A nanobody against a DUF4402 domain-containing protein

An aspartate sits on a strand of the target, among small residues and exposed loop backbone, with a cluster of the nanobody's arginines reaching toward it. The target is a DUF4402 domain-containing protein from an Alphaproteobacteria bacterium. All structures and outcomes here come from computation, with no experiment behind them.

Target: MKFTSMKALAFAGALTIGLAMSGTAQAQTENVTATLITSSAITSALVTDMDFGEFLIQHGTDTPTLTLSNDGSIAVTSGGVVDSQVVEITPTISEGGVTVQIPAPGSLDMTSSNLIDFASASLALDIVTYRTASENGQVITTGGVTGVAVPVTVLAGATDEAIAFGGTIDISGTPLDNTHTATFDVTFTYP

Starting nanobody: QVQLQESGGGLVQAGGSLRLSCAASRSISDGARLNWYRQPPGMQRELVATIKSGGRILYADSVKGRFTISRDRARNTVYLQMNSLKPEDTGVYYCNARWYRDYSYERYDYWGQGTQVTVSS

Computed backbone of the complex, before any changes:
């Protein structure tokens, strides 16, 4: 068995560097980079505001409500004897719409907040409903229940998820002629 | 089931004040909309004041600056303070509370029996 004298001579070359190093040992150091790209951005867009259209309202003694379904239909309900006039003038009705997108299929929490109700004492936005491709008929209430997160599922193969909004307006008096608006926020977060 | 009972009505001279109370038999949802209505003699019932579900307070134009609606959650009571009363404020005053059961379309709409307010000139 030969001592591998070439290795010993390599260590002997380390004598030039110091007493403990007798040779030139060439350590080859490689820096390997590990890269992970993470993406968690939530993007959303307002597509359409809810539009209840134009109505003649003359309040009687009943308790009418005006419901815009999250499929774009509109109905007046009074729960029995009807003595108010709640009559559509201009049928420019639209459900509200928002889109939301995440980088991969998953679940989000949607929370409503910051209701600025109608300025008229005669009108209140009591219910907000939502509809998605996979969930239907859920109620997001702003009517006195603190905003509770509701699940929204972004499906596999979708570029974005569309959420449609409907609402119920309570009519408790005859409002002044005006364009009446109410606003609320929706916020998307990871669970 | 909620029962509402108004009190505090009566006869008062113009320029006077009354405080109406509406006691609820049990706790009312924090999201309830709370209303005072009045029915003048021979006329339809009209909205006077509201506390909306978000807590915003609004009044009919005819009572702005004179009437104040308030709520005491601990006592399950709604108040209407009526100042600078006028003969046209005469009528039966009704308390009303409306709300929905949690995340449903089941609507609660409760009315009191009314209390008479008469303002003499």

Numbering is sequential along each chain, without an antibody scheme. The aspartate is the target's Asp170, which forms salt bridges with the nanobody's Arg33 in CDR1 and Arg98 and Arg107 in CDR3. CDR2 lies along the target's Asp117 to Leu123 stretch. Each round alters the template, the best nanobody so far.

The first round combines G31N in CDR1 with R107N in CDR3, a large predicted loss. Gly31 only grazes the target's Gly143 and Val145, whereas Arg107 pairs with Asp170 and hydrogen-bonds to the Thr63 backbone. Asparagine cannot supply that charge, but the variant has no reliable pose, and either substitution could be responsible.

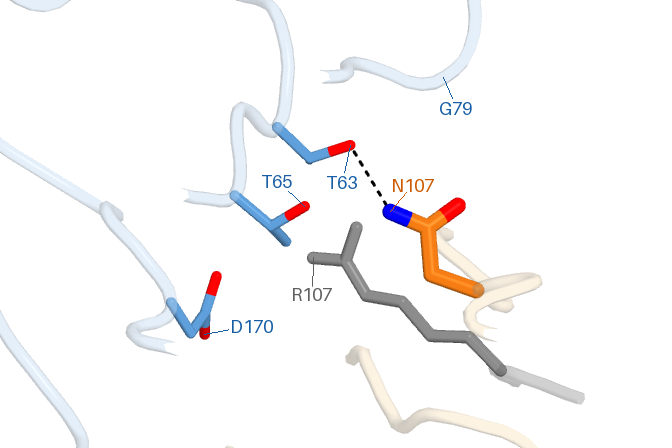
R107N near the target's Thr63, Thr65 and Asp170, with the old side chain gray, the new one orange and target residues blue. Each close-up shows one of several predicted models, with close polar atoms joined by dashes; only those that persist from model to model count as bonds in the text.

S53F and R56Q, both in CDR2, score above the template. Ser53 hydrogen-bonds to the target's Thr142 backbone and rests against Gly143; phenylalanine gives up the bond and lies across Gly143 and Gly144. Gln56 merely brushes Asp117 and Phe118, where arginine bonded to the Asp117 backbone and met Ala119. Glycines leave a flat surface that may suit a ring, though the credit cannot be divided. Both substitutions enter the template.

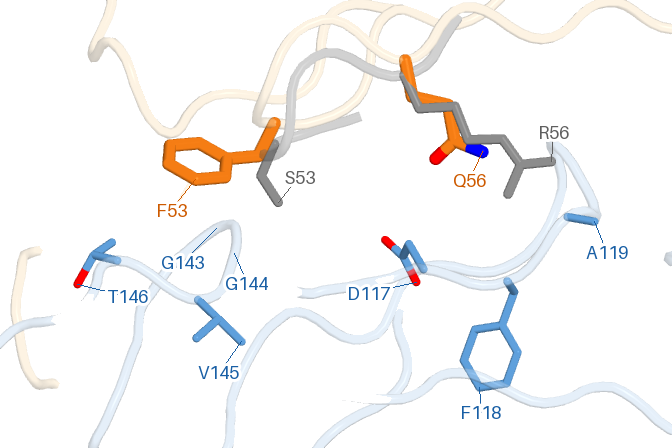
S53F and R56Q beside the target's Asp117 to Ala119 and Gly143 to Thr146.

G31A alone is much less likely to bind, by the model. Gly31 hardly reaches the target's Gly143, yet one added methyl group leaves no convincing pose. The contacts do not explain this; perhaps CDR1 needs a backbone conformation that glycine adopts most easily.

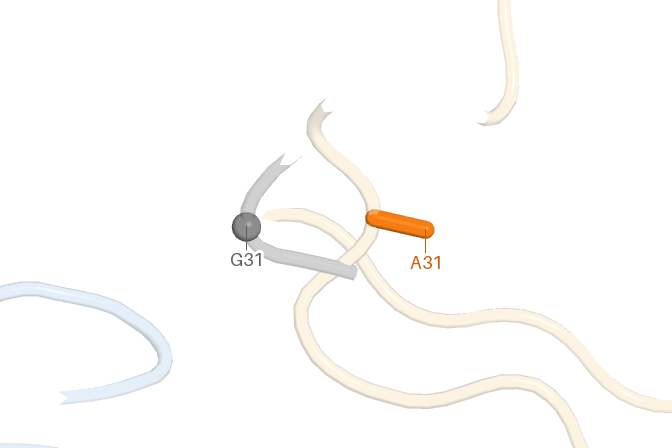
G31A laid onto the template's pose, with no target residue close enough to draw.

S104V, in CDR3, is predicted to weaken binding. Serine skims the target's Ile127, Val139 and Thr142, while valine finds no lasting partner, and framework Tyr37 stops packing against the target's Ser172. A branched side chain may fit this loop less well.

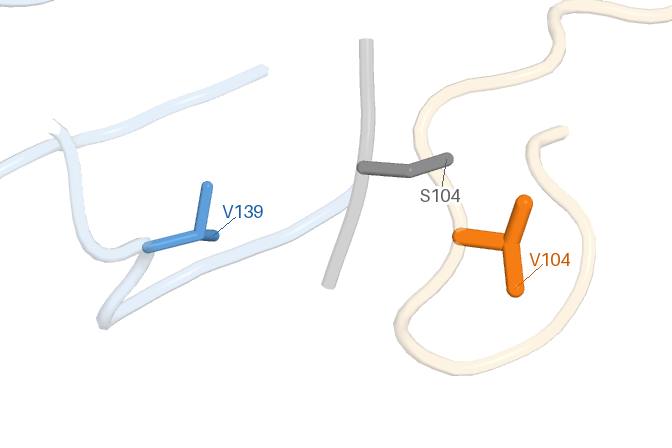
S104V near the target's Val139.

Pairing R98G with S104T in CDR3 gives a predicted loss. Arg98 lies against the target's Thr63, bridges to Asp170 and hydrogen-bonds to Ser172; glycine does none of this, and Thr104 makes no consistent contact. The nanobody's Arg107 also loses its bond to the Thr63 backbone, although Tyr100 gains one to Asp126. The missing arginine is a plausible cause, but branching at 104 may contribute.

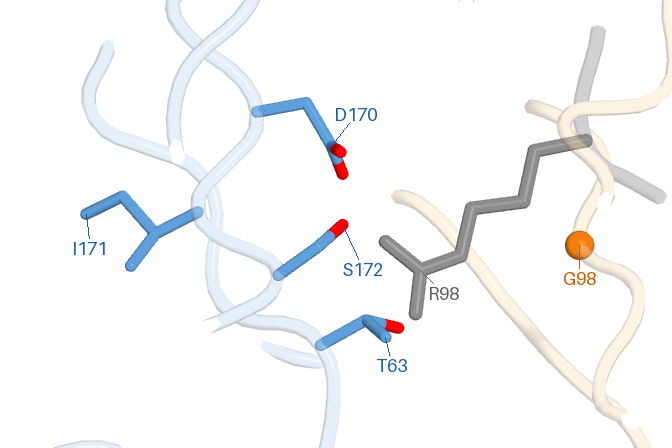
R98G beside the target's Thr63, Asp170 and Ser172.

With L58A in CDR2, the nanobody is more likely to bind, by the model. Leucine covers the target's Ala119, Ser120 and Ala121, and alanine reaches only Ala121. Meanwhile the nanobody's Arg33 gains a hydrogen bond to the Ala121 backbone and Gln56 one to the Asp117 backbone, although Arg33 loses a salt bridge to Asp126. Less bulk may let the target loop settle closer. Ala58 is kept.

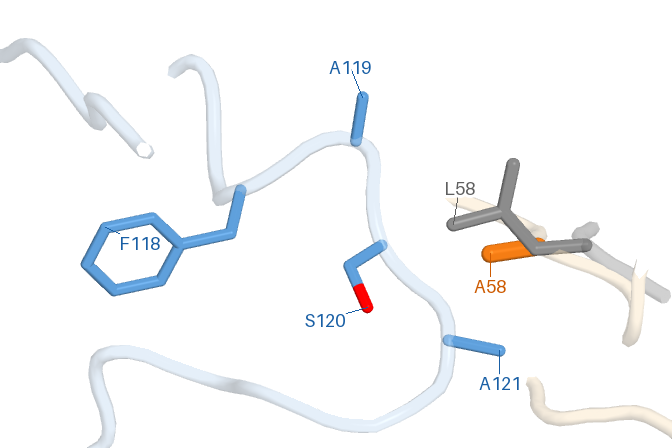
L58A against the target's Phe118 to Ala121.

Y100H and R107K, together in CDR3, are predicted to strengthen binding. Histidine keeps the tyrosine's hydrogen bond to the target's Asp126 with less packing around it. Lysine preserves the Asp170 salt bridge and bonds to Thr65 in place of Thr63. Elsewhere, the nanobody's Phe53 shifts from Gly144 toward Ala124 and Asp170, and Arg33 gains a bond to the Asp170 backbone. The smaller side chains may permit a snugger fit, though neither is tested alone. Both are carried forward.

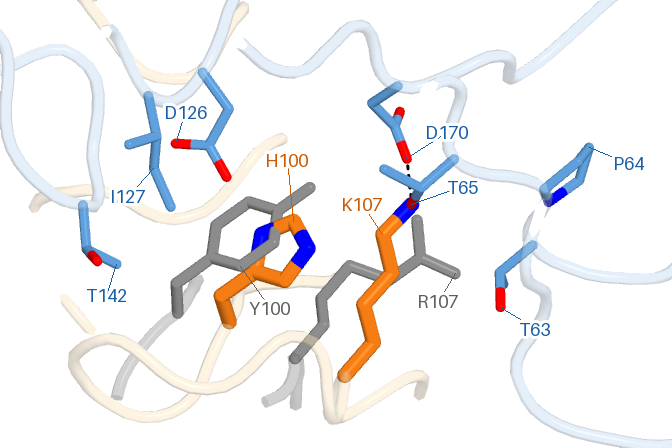
R107K and Y100H with the target's Thr63, Thr65, Asp126 and Asp170.

T50Y with F53N, in CDR2, scores far below the template. Thr50 rests on the target's Ala121, and Phe53 now spans Ala124, Asp126, Gly143 and Asp170. No dependable pose emerges. Tyrosine could crowd the first spot, asparagine could underfill the second, or both.

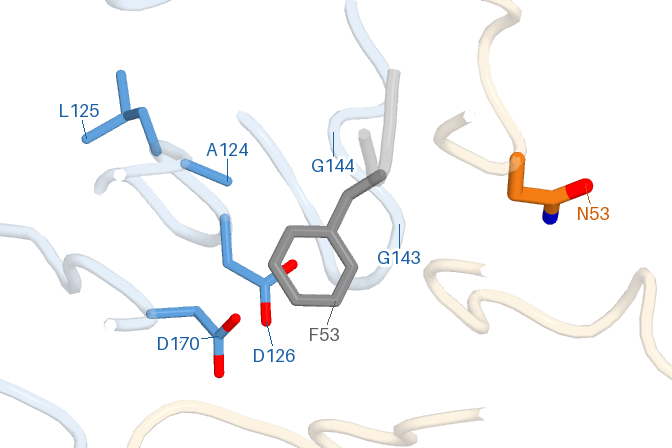
F53N laid onto the template's pose, near the target's Ala124, Asp126, Gly143 and Asp170.

F53A by itself is a predicted loss. Of the target residues the ring covers, alanine retains only Gly143. The nanobody's Arg33 and Arg98 also lose their hydrogen bonds to the Asp170 backbone and Ser172, respectively, suggesting that the ring steadies the polar network beside it.

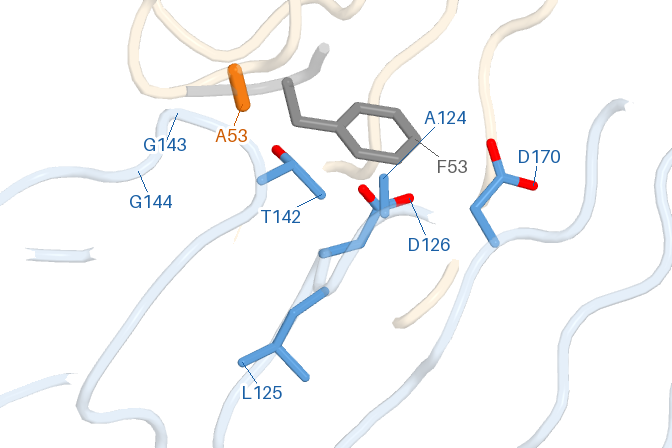
F53A amid the target's Ala124, Asp126, Gly143 and Asp170.

T50I and G54S in CDR2 are predicted to weaken binding sharply. Isoleucine adds bulk where Thr50 meets the target's Ala121, and serine adds a side chain where Gly54 just skirts Gly143 and Gly144. Crowding or a disturbed turn is conceivable, but without a trustworthy pose the cause stays open.

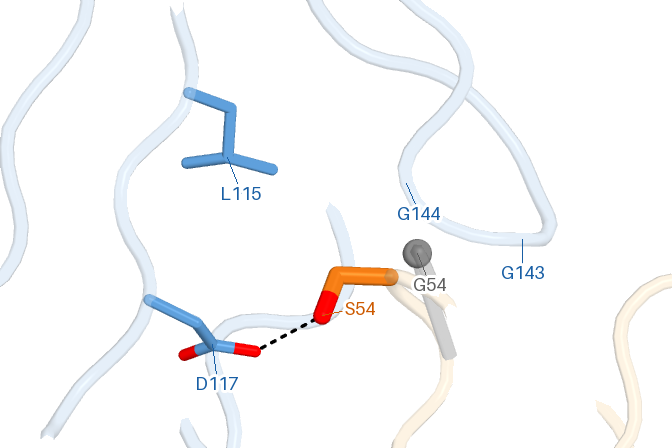
G54S near the target's Asp117, Gly143 and Gly144.

F53S makes the nanobody far less likely to bind, by the model. The ring's cover over the target's Ala124, Asp126, Gly143 and Asp170 is removed, and no secure pose remains. Serine served here in the starting nanobody, so the intervening substitutions seem to have made the interface depend on the ring.

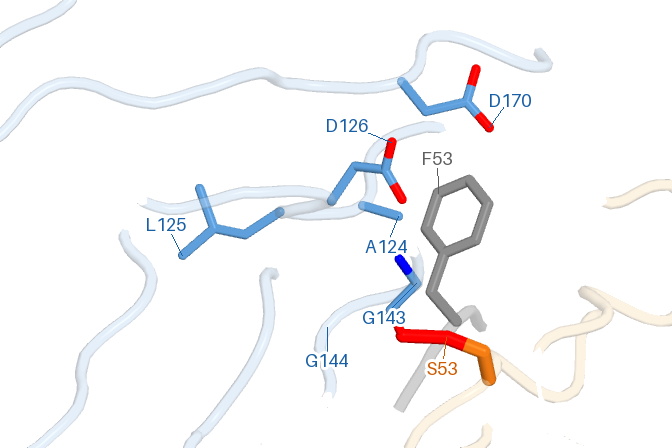
F53S with the target's Ala124, Asp126, Gly143 and Asp170.

The CDR1 pair G31V and R33P brings a large predicted loss. Arg33 bridges to the target's Asp170, lies against Ala124, and hydrogen-bonds to Ser172 and the backbones of Ala121 and Asp170. Proline, with neither charge nor donor, simply leans on Asp170. Val31 loses glycine's faint touch on Gly143. Since replacing Gly31 is costly by itself, proline's share is uncertain.

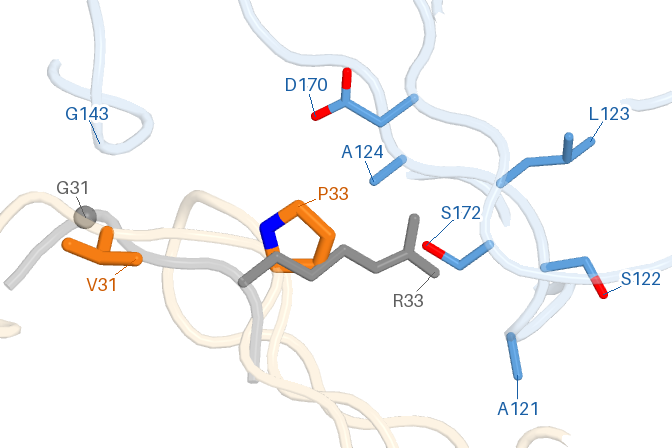
R33P and G31V near the target's Ala121, Ala124, Gly143, Asp170 and Ser172.

Y103F plus K107D, in CDR3, scores well below the template, by a wide margin. Tyr103 lies against the target's Gln138, and Lys107 engages Thr65 and Asp170; neither replacement holds a stable contact. Repulsion between the new aspartate and Asp170 is the likelier explanation, though it is not isolated.

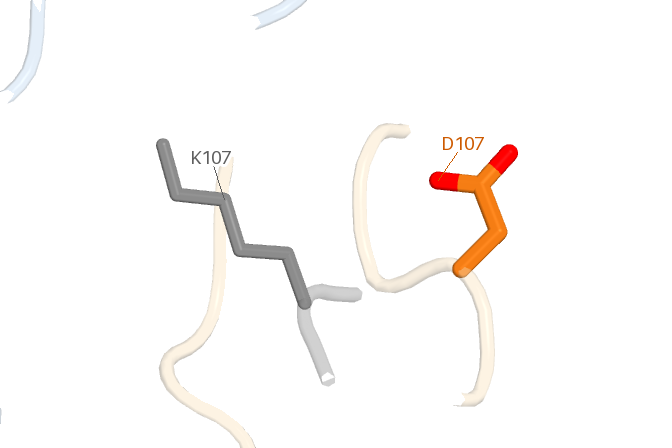
K107D, with the earlier nanobody laid onto the new pose and no target residue close enough to draw.

G31F in CDR1 and K52H in CDR2 greatly weaken predicted binding. Lys52 runs past the target's Asp117 and Ala124 and hydrogen-bonds to the backbones of Phe118, Ser120 and Leu123. Histidine, shorter and mostly neutral, is unlikely to reproduce that arrangement. However, no credible pose appears, and giving up Gly31, beside the target's Gly143, could be enough.

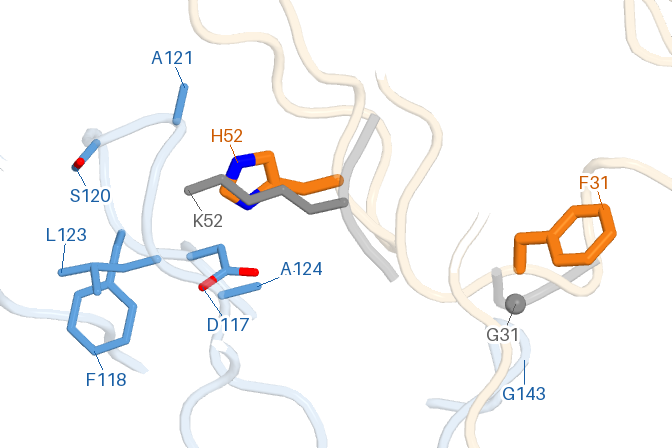
K52H and G31F with the target's Phe118, Ser120, Leu123 and Gly143.

R98Y, in CDR3, is a large predicted loss. Tyrosine still meets the target's Thr63 and bonds to Ser172, but it only packs against Asp170, where arginine made a salt bridge. The nanobody's Arg33 loses its own salt bridge and backbone bond to Asp170 too. Filling the space apparently cannot replace the charge.

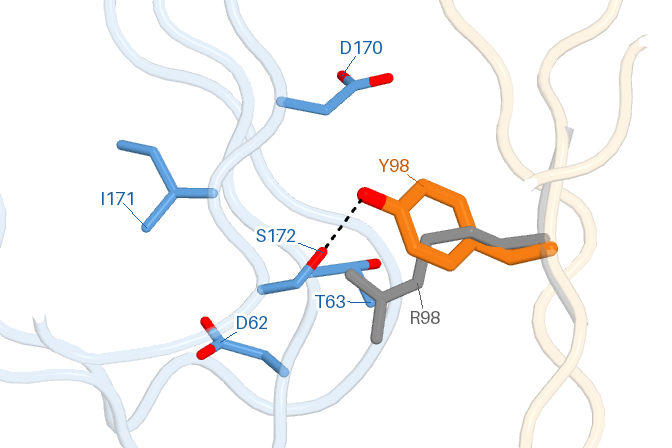
R98Y beside the target's Thr63, Asp170 and Ser172.

Y103N, also in CDR3, scores above the template. Tyrosine's contact with the target's Gln138 disappears and asparagine finds no regular partner, while the nanobody's His100 gains packing against Asp126. The contacts say little about why; a small polar residue may suit an exposed loop position. Asn103 is kept.

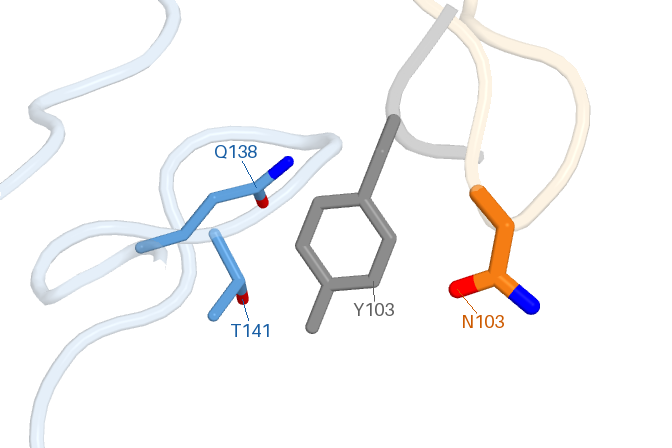
Y103N near the target's Gln138 and Thr141.

The best design overall carries S53F, R56Q, L58A, Y100H, Y103N and R107K. It scores far above the starting nanobody, and its modelled interface is confident.

Final nanobody: QVQLQESGGGLVQAGGSLRLSCAASRSISDGARLNWYRQPPGMQRELVATIKFGGQIAYADSVKGRFTISRDRARNTVYLQMNSLKPEDTGVYYCNARWHRDNSYEKYDYWGQGTQVTVSS

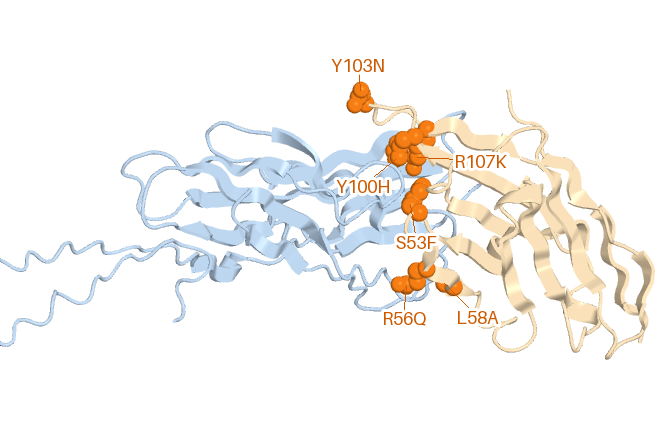
The final complex, with the target pale blue, the nanobody pale orange and side chains that differ from the start as orange spheres.

The predictions favor positive charge around the target's Asp170, supplied by the nanobody's Arg33, Arg98 and Lys107, with the clearest evidence for Arg98. They favor a phenylalanine ring at nanobody position 53, over the target's Ala124, Asp126 and Gly143, and a small residue at 58, facing Ala121. In the favored pose, the nanobody's Lys52 and Gln56 bond to the backbone of the target's Asp117 to Leu123 stretch, His100 bonds to Asp126, and framework Tyr37 and Leu47 meet Ser172. Position 103 needs no aromatic ring.

The predictions argue against replacing the nanobody's Gly31, shrinking Phe53, removing the charge at 98 or placing a branched residue at 104. Bulk at 50, an acid at 107 and replacements of Arg33, Lys52 or Gly54 also look unpromising, though each is seen only alongside another substitution.